The target is a methyl-accepting chemotaxis protein from the Pseudomonas syringae group.

Target sequence: MQKILKAIRELQRRIAETMEQIQKALKDPSLSPEERRTKAAALQTVLTTLQAQVSNSTADLSSLMNSLNSSDADKTKAGMLVLAKM

Starting minibinder sequence: MSEEDIDKLFERIVKIFRKYDPDKEPNAKRLAREYKKAKKEGDKDKAIQLLSQFIFDLNNLLQIVIDDPDKEKIRQMINELIDILLELISQ

Here is the predicted structure of the unmutated complex.
Amino acid sequence: MQKILKAIRELQRRIAETMEQIQKALKDPSLSPEERRTKAAALQTVLTTLQAQVSNSTADLSSLMNSLNSSDADKTKAGMLVLAKM
Amino acid sequence: MSEEDIDKLFERIVKIFRKYDPDKEPNAKRLAREYKKAKKEGDKDKAIQLLSQFIFDLNNLLQIVIDDPDKEKIRQMINELIDILLELISQ
């Protein structure tokens, strides 16, 4: 769980950085129109990819949390059964 | 990342395409070769375009891979490519 949460937080930080870089590239007077298009398109690919990774990691977290809730109950029952047999 | 680290990354990418989508292995090899050429020639725009294509192709591959450890490897490869791309853009 901590590993997935840390990954989501890092992805969100990179998304924010990427969004800032898109705005910076579109406003950069030192870039030719072709260079602006190339840079903005590349950064948009990065942004879309990071957003997809957040969605996937959020789904993984939800699945893990559901499994842990069920597994914790099962482990508690199993532990009680082991103690009763001892 | 050093050039040696990038070469190892490209080898890992080619290998994962060989495993899961071998029809696209030659394209991964081509992208790696063309990126190294663009970097050697100082063609920054081409290098950026090639990294973007790598990321796009790996993201598509990630969508069809079911094995969790290999999905995580592909995510790490994508993140390494993104780091290289963002560094290149910031120069």

All structures and outcomes here come from computational prediction, and real binding may differ.

How does the binder fare with histidine in place of Asp45 and leucine in place of Ser52?

Prediction: It scores far below the starting design. In that design, the binder's third helix sets Asp45 against target Thr38, near the like-charged Glu35, and Ser52 against target Ala42. The variant has no reliable bound arrangement. Leucine may be too bulky for the space beside Ala42, though histidine could also be responsible.

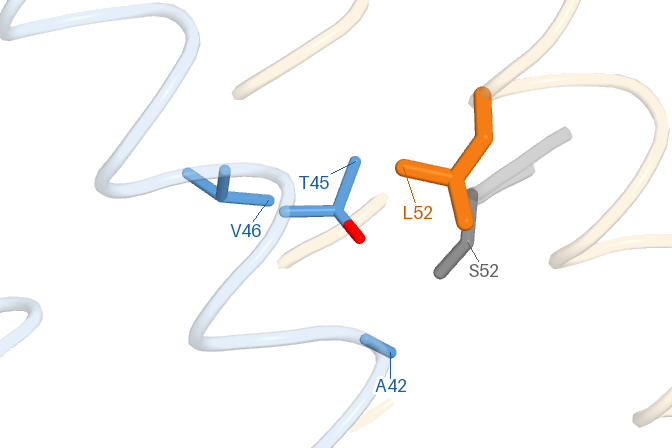
Leucine in place of Ser52 near target Ala42, Thr45 and Val46, with the old side chain gray, the new one orange and target residues blue. Here and below, any dashes link polar atoms that lie close in one sampled model; some don't hold up in repeat predictions, and the text doesn't count them.

What about proline in place of Met1 and histidine in place of Asn27?

Prediction: This is a predicted gain, and both replacements carry forward. Neither the chain's first residue nor position 27, in the second helix, steadily touches the target before or after, so any effect is probably indirect. Elsewhere, binder Asn59 gains a hydrogen bond to target Thr49, while binder Arg75 loses its salt bridge to target Asp60.

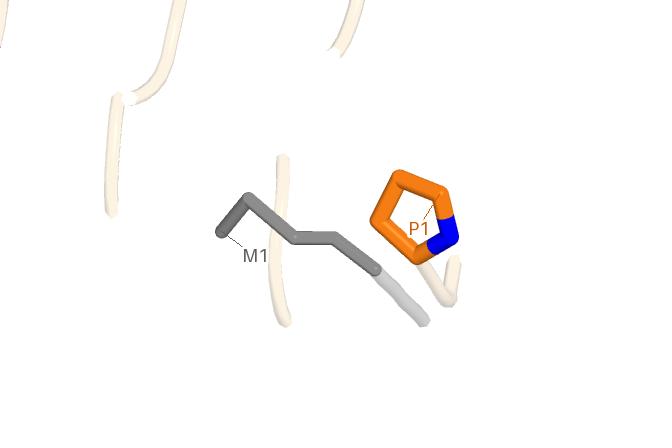
Proline in place of Met1, with no target residue near enough to draw.

What follows from alanine in place of Ile78, leucine in place of Ile82 and phenylalanine in place of Leu86?

Prediction: The set is computed to be strongly unfavorable. All three lie in the fourth helix, where Ile82 packs against target Val46 and Leu50 and the other two only graze the target. Afterward, the binder cannot be placed with confidence. Reshaping this nonpolar face may spoil its fit.

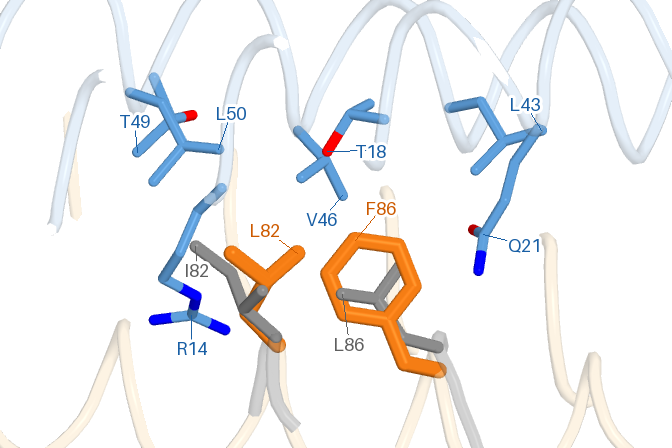
Leucine in place of Ile82 and phenylalanine in place of Leu86, overlaid on the earlier pose near target Arg14, Leu43, Val46 and Leu50.

How does a round with asparagine in place of Asp45, glutamate in place of Asp83 and isoleucine in place of Leu86 turn out?

Prediction: The variant is a poorer predicted binder than the best design so far. Asn45 removes the charge beside target Glu35 and rests on Thr38, while Ile86 meets target Gln21. However, Asp83 formed a salt bridge with target Arg14, and the longer glutamate holds no steady contact. That loss may outweigh the new packing.

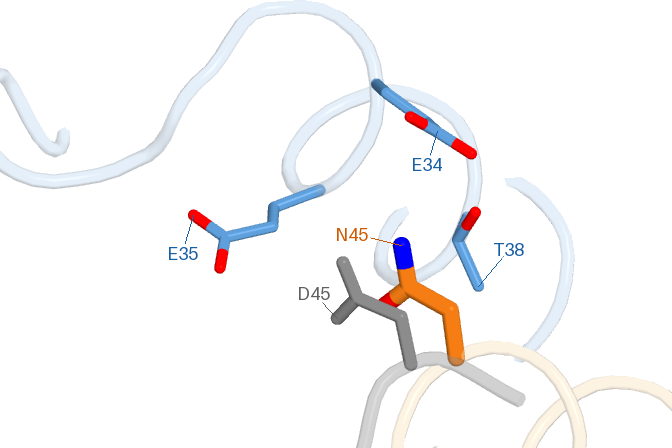
Asparagine in place of Asp45 near target Glu34, Glu35 and Thr38.

What happens with phenylalanine in place of Ile55, arginine in place of Ile82 and lysine in place of Leu85?

Prediction: A large predicted loss follows. Ile55, in the third helix, lay against target Thr45 and Thr49, while Ile82 and Leu85 together covered target Ala42, Val46 and Leu50. No dependable complex emerges. Burying two charges against this nonpolar patch is probably costly, and the ring may add crowding.

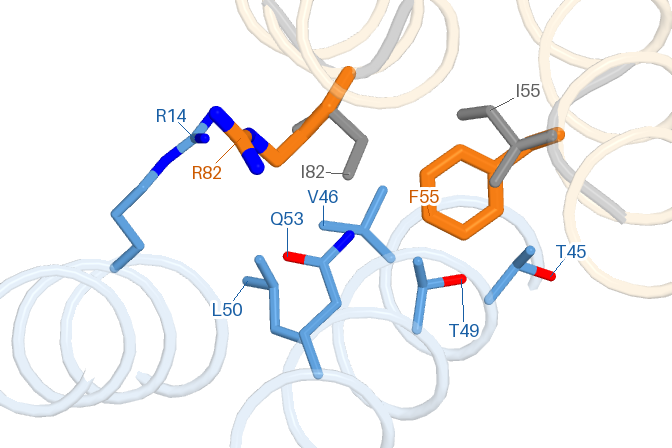
Phenylalanine in place of Ile55 and arginine in place of Ile82, overlaid on the earlier pose near target Thr45, Val46, Thr49 and Leu50.

How do arginine in place of Ile78, arginine in place of Asp83 and valine in place of Ile89 affect the design?

Prediction: Together they score far below the best design so far. Ile78 skimmed target Thr49 and Gln53, Asp83 paired with target Arg14, and Ile89 touched target Leu43. The new binding position is uncertain. Reversing the charge that faces Arg14 is a plausible cause, although this round cannot separate the replacements.

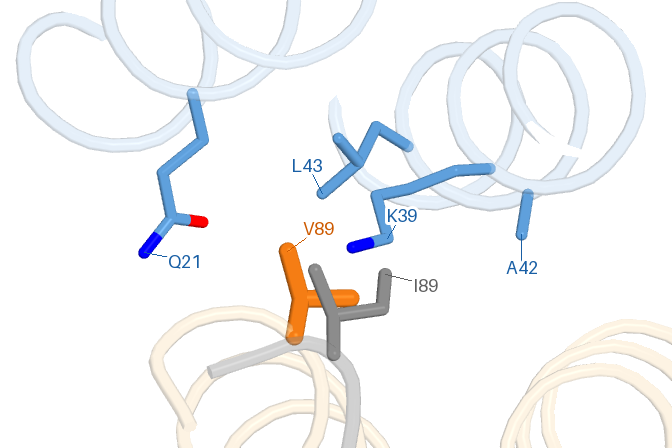
Valine in place of Ile89 near target Gln21, Lys39, Ala42 and Leu43.

What comes of aspartate in place of Asn59, asparagine in place of Ile78 and leucine in place of Asn79?

Prediction: The result is a much poorer predicted binder. Asn59 hydrogen-bonded to target Thr49 and Asn79 to target Gln53, with Ile78 brushing both partners. The variant finds no convincing placement. Leucine's side chain cannot hydrogen-bond, and the other replacements bring charge and polarity to a possibly sheltered spot.

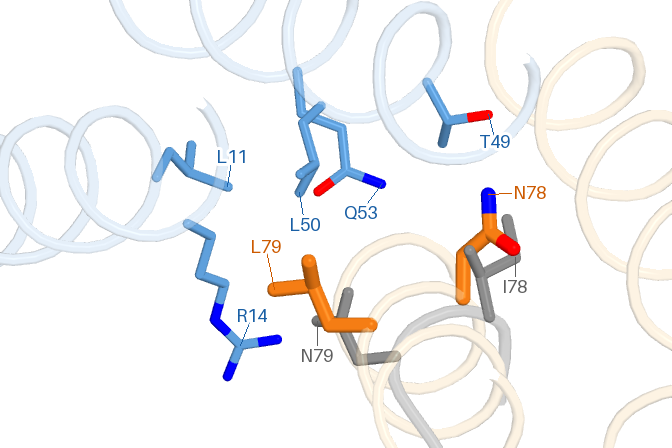
Leucine in place of Asn79 and asparagine in place of Ile78 near target Arg14, Thr49, Leu50 and Gln53.

How does the binder do with valine in place of Ile48, arginine in place of Ile55 and lysine in place of Ile82?

Prediction: The combination is computed to be very unfavorable. The isoleucines covered target Thr38 and Lys39, Thr45 and Thr49, and Val46 and Leu50, respectively. No trustworthy arrangement remains. Long charged side chains probably suit the uncharged middle of this surface poorly.

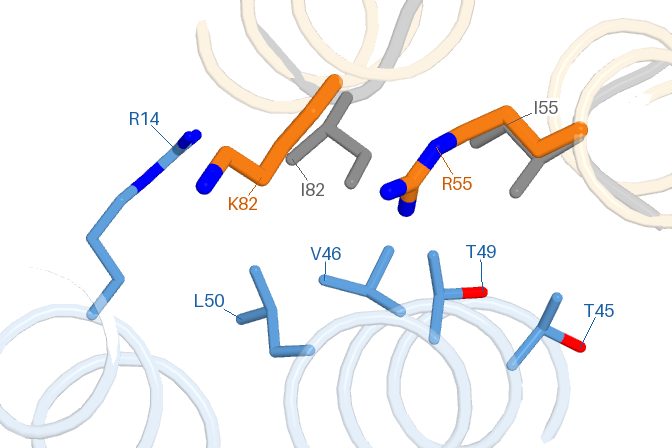
Arginine in place of Ile55 and lysine in place of Ile82, overlaid on the earlier pose near target Thr45, Val46, Thr49 and Leu50.

What is the effect of alanine in place of Ser52, lysine in place of Phe56 and serine in place of Gln91?

Prediction: The variant scores above the best design so far and succeeds it. Binder Ala52 keeps serine's contact with target Ala42, and Lys56 packs against target Thr45, which phenylalanine only brushed. The terminal position 91 has no lasting contact either way. Alanine may suit a tight nonpolar spot, while lysine can lend its hydrocarbon stem and leave its charge in water. Their separate contributions are unknown.

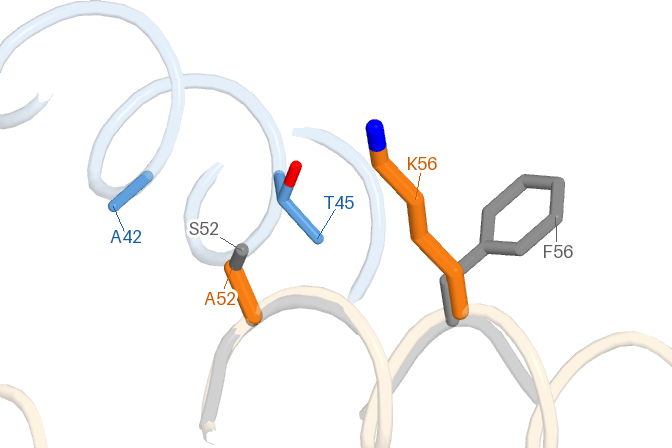
Alanine in place of Ser52 and lysine in place of Phe56 near target Ala42 and Thr45.

What about leucine in place of Ile55 and valine in place of Ile89?

Prediction: The pair brings a large predicted loss. Leu55 adds target Val46 to its contacts with Thr45 and Thr49. Val89 keeps target Leu43 and adds packing and a backbone hydrogen bond with Lys39. Yet binder Asn59 and Asn79 lose their hydrogen bonds to target Thr49 and Gln53, suggesting that the extra contacts come with a less suitable alignment.

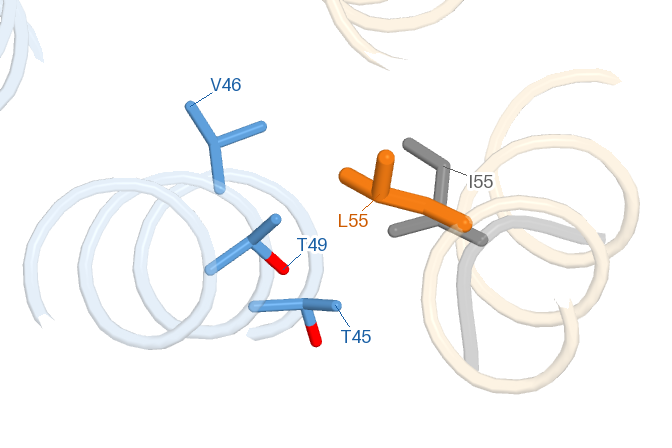
Leucine in place of Ile55 near target Thr45, Val46 and Thr49.

How does a round with isoleucine in place of Gln49, leucine in place of Ile55 and threonine in place of Asn59 go?

Prediction: It scores far below the best design so far. Binder Gln49 and Asn59 hydrogen-bonded to target Thr38 and Thr49, which their replacements merely graze. Leu55 also makes only faint contact where isoleucine packed. The third helix appears to sit more loosely along this stretch.

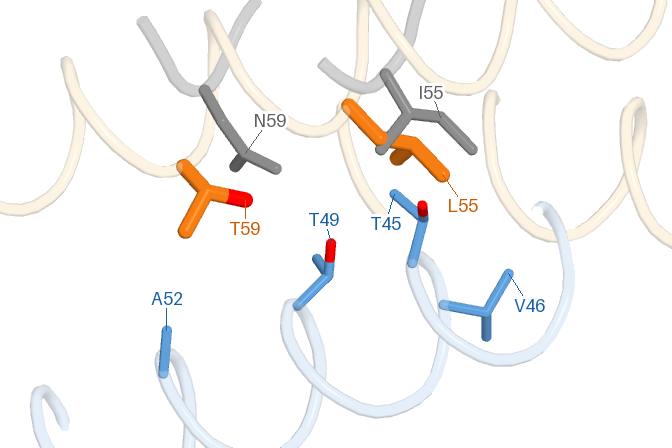
Leucine in place of Ile55 and threonine in place of Asn59 near target Thr45, Val46, Thr49 and Ala52.

What results from serine in place of Asp45, leucine in place of Ile48 and valine in place of Ile89?

Prediction: This is a better predicted binder, and all three replacements are kept. Ser45 lightly touches target Glu35 and Thr38 without aspartate's like charge. Leu48 preserves packing on target Lys39, and Val89 adds Gln21 and Lys39 to its contact with target Leu43. Charge relief and broader packing may both help, even though binder Gln49 loses its hydrogen bond to target Thr38.

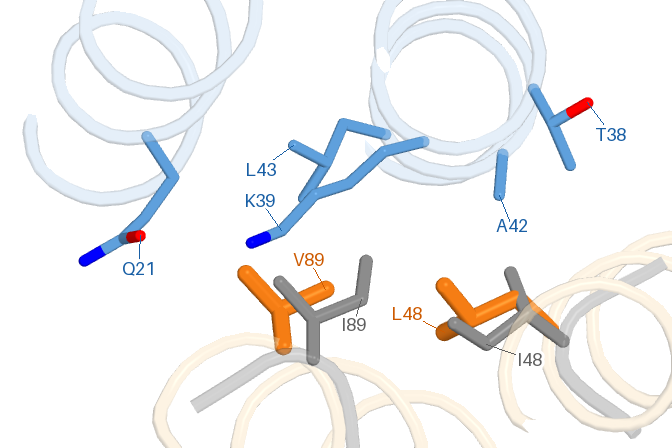
Valine in place of Ile89 and leucine in place of Ile48 near target Gln21, Thr38, Lys39, Ala42 and Leu43.

How does this design respond to histidine in place of Tyr20 and leucine in place of Ile55?

Prediction: The change is computed to be strongly unfavorable. Position 20, in the first helix, has no steady target contact either way. Leu55 again adds target Val46, while the Asn59 and Asn79 hydrogen bonds vanish and binder Ala52 leaves target Ala42. Leucine branches farther from the backbone than isoleucine and may nudge the helix aside.

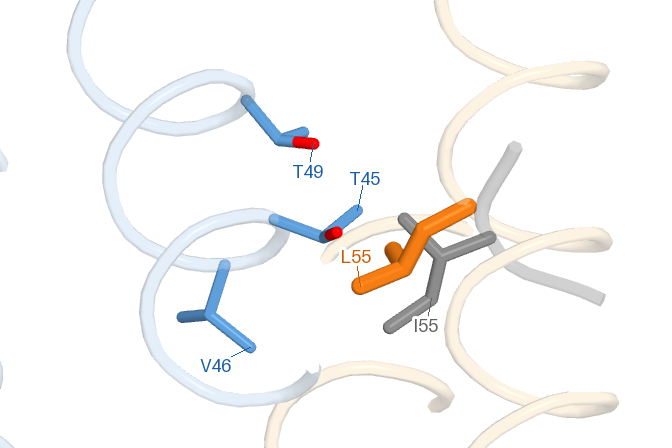
Leucine in place of Ile55 beside target Thr45, Val46 and Thr49.

What happens with leucine in place of Ile55, asparagine in place of Asp83 and valine in place of Leu85?

Prediction: The predicted loss is large. Leu55 trades target Thr49 for Val46, Asn83 offers target Arg14 a hydrogen bond instead of a salt bridge, and Val85 stays on target Val46. The Asn59 and Asn79 hydrogen bonds disappear again, so altered seating may compound the lost charge pairing.

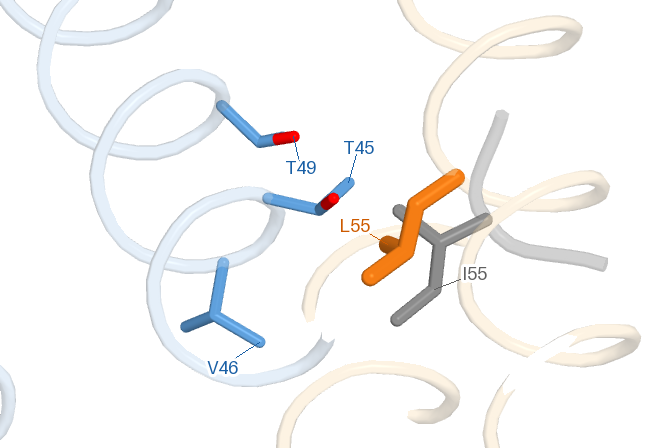
Leucine in place of Ile55, with target Thr45, Val46 and Thr49.

And with glutamate in place of Asp5, leucine in place of Ile55 and asparagine in place of Leu86?

Prediction: The variant is a far poorer predicted binder. Position 5 stays clear of the target, and position 86 only skims target Leu43 and nearby residues before and after. Leu55 gives up both target threonines for Val46, and the same two hydrogen bonds break, again suggesting a displaced helix.

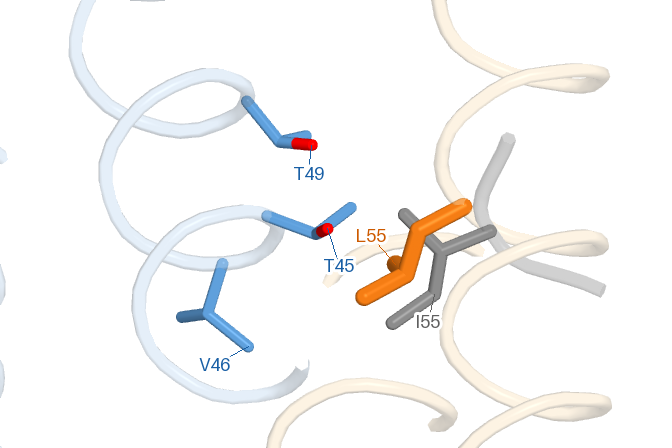
Target Thr45, Val46 and Thr49 around leucine in place of Ile55.

What follows from leucine in place of Ile55, lysine in place of Ile66 and valine in place of Leu85?

Prediction: This set falls far below the best design so far. Loop position 66 has no steady target contact, and Val85 retains target Val46. Leu55 keeps target Thr45 but loses Thr49. A new salt bridge from binder Arg75 to target Asp60 apparently cannot offset the loss of the Asn59 and Asn79 hydrogen bonds.

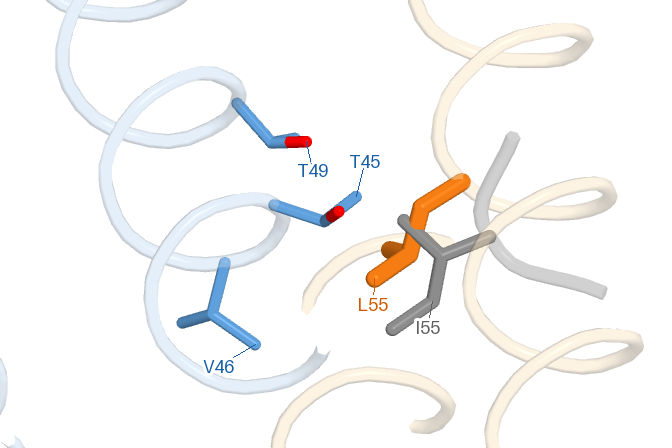
Leucine in place of Ile55 alongside target Thr45, Val46 and Thr49.

How do threonine in place of Ser45, phenylalanine in place of Leu48 and isoleucine in place of Leu86 fare?

Prediction: They are computed to be very unfavorable. Binder Thr45 packs on target Thr38, which serine only grazed, Phe48 keeps target Lys39, and Ile86 remains peripheral. Binder Val89 loses target Gln21. Added bulk may disturb this end of the interface, but the contacts do not explain so large a drop.

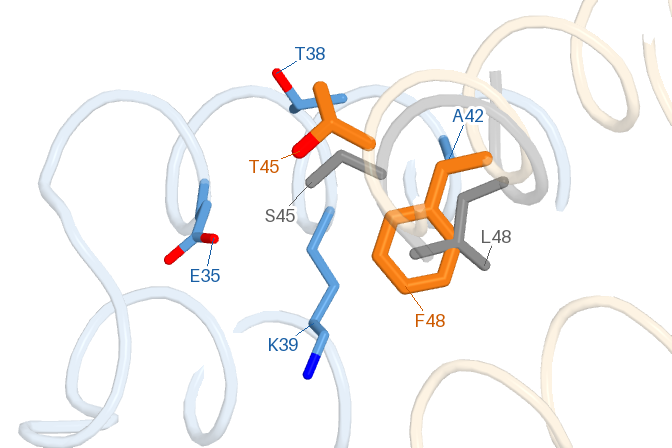
Phenylalanine in place of Leu48 and threonine in place of Ser45 near target Glu35, Thr38, Lys39 and Ala42.

What comes of arginine in place of Lys8, leucine in place of Ile55 and threonine in place of Asn59?

Prediction: A large predicted loss results. Position 8 remains off the interface. Leu55 holds only target Thr45, and Thr59 brushes target Thr49 without asparagine's hydrogen bond. Binder Leu48 and Ala52 also lose target Lys39 and Ala42, respectively, suggesting that the third helix shifts.

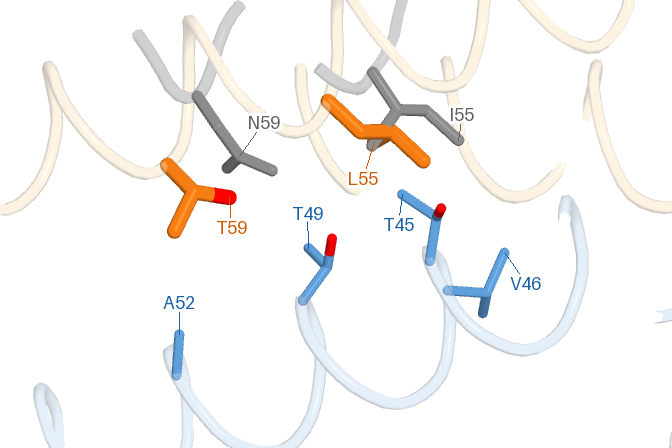
Leucine in place of Ile55 and threonine in place of Asn59 beside target Thr45, Val46, Thr49 and Ala52.

The best design overall comes from the twelfth round. It carries Pro1, His27, Ser45, Leu48, Ala52, Lys56, Val89 and Ser91, scores far above the start and has a confidently predicted interface.

Final sequence: PSEEDIDKLFERIVKIFRKYDPDKEPHAKRLAREYKKAKKEGDKSKALQLLAQFIKDLNNLLQIVIDDPDKEKIRQMINELIDILLELVSS

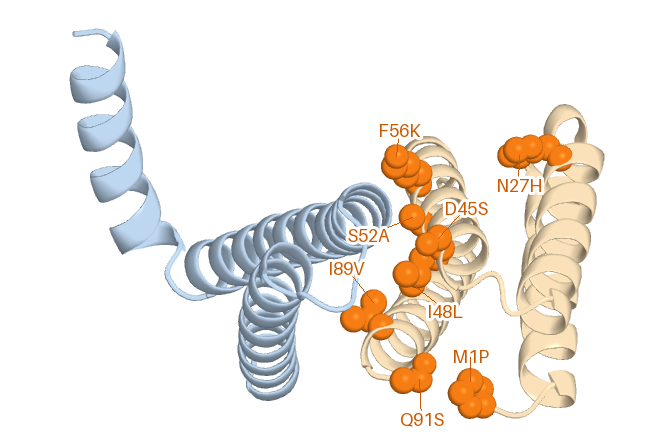
The whole final complex, with the target pale blue, the binder pale orange and side chains that differ from the start as orange spheres.

Against this target, the predictions favor a closely fitted nonpolar face on the binder's third and fourth helices. Ile55 covers target Thr45 and Thr49, Ile82 and Leu85 cover the patch around target Val46 and Leu50, and Val89 meets target Gln21, Lys39 and Leu43. Alongside them, the favored design uses a small residue at 52 against target Ala42, leucine at 48 against Lys39, lysine at 56 against Thr45, and a small neutral residue at 45 near Glu35. Its polar anchors are Asn59 to target Thr49, Asn79 to target Gln53 and Asp83 to target Arg14.

The predictions disfavor charges at binder positions 55, 82 and 85, bulky residues at 48 and 52, and loss of those anchors, although each was tried only alongside other replacements. The most consistent warning concerns Ile55: every variant with leucine there is a large predicted loss, whatever accompanies it, so this position appears to need isoleucine's shape as well as its nonpolar character.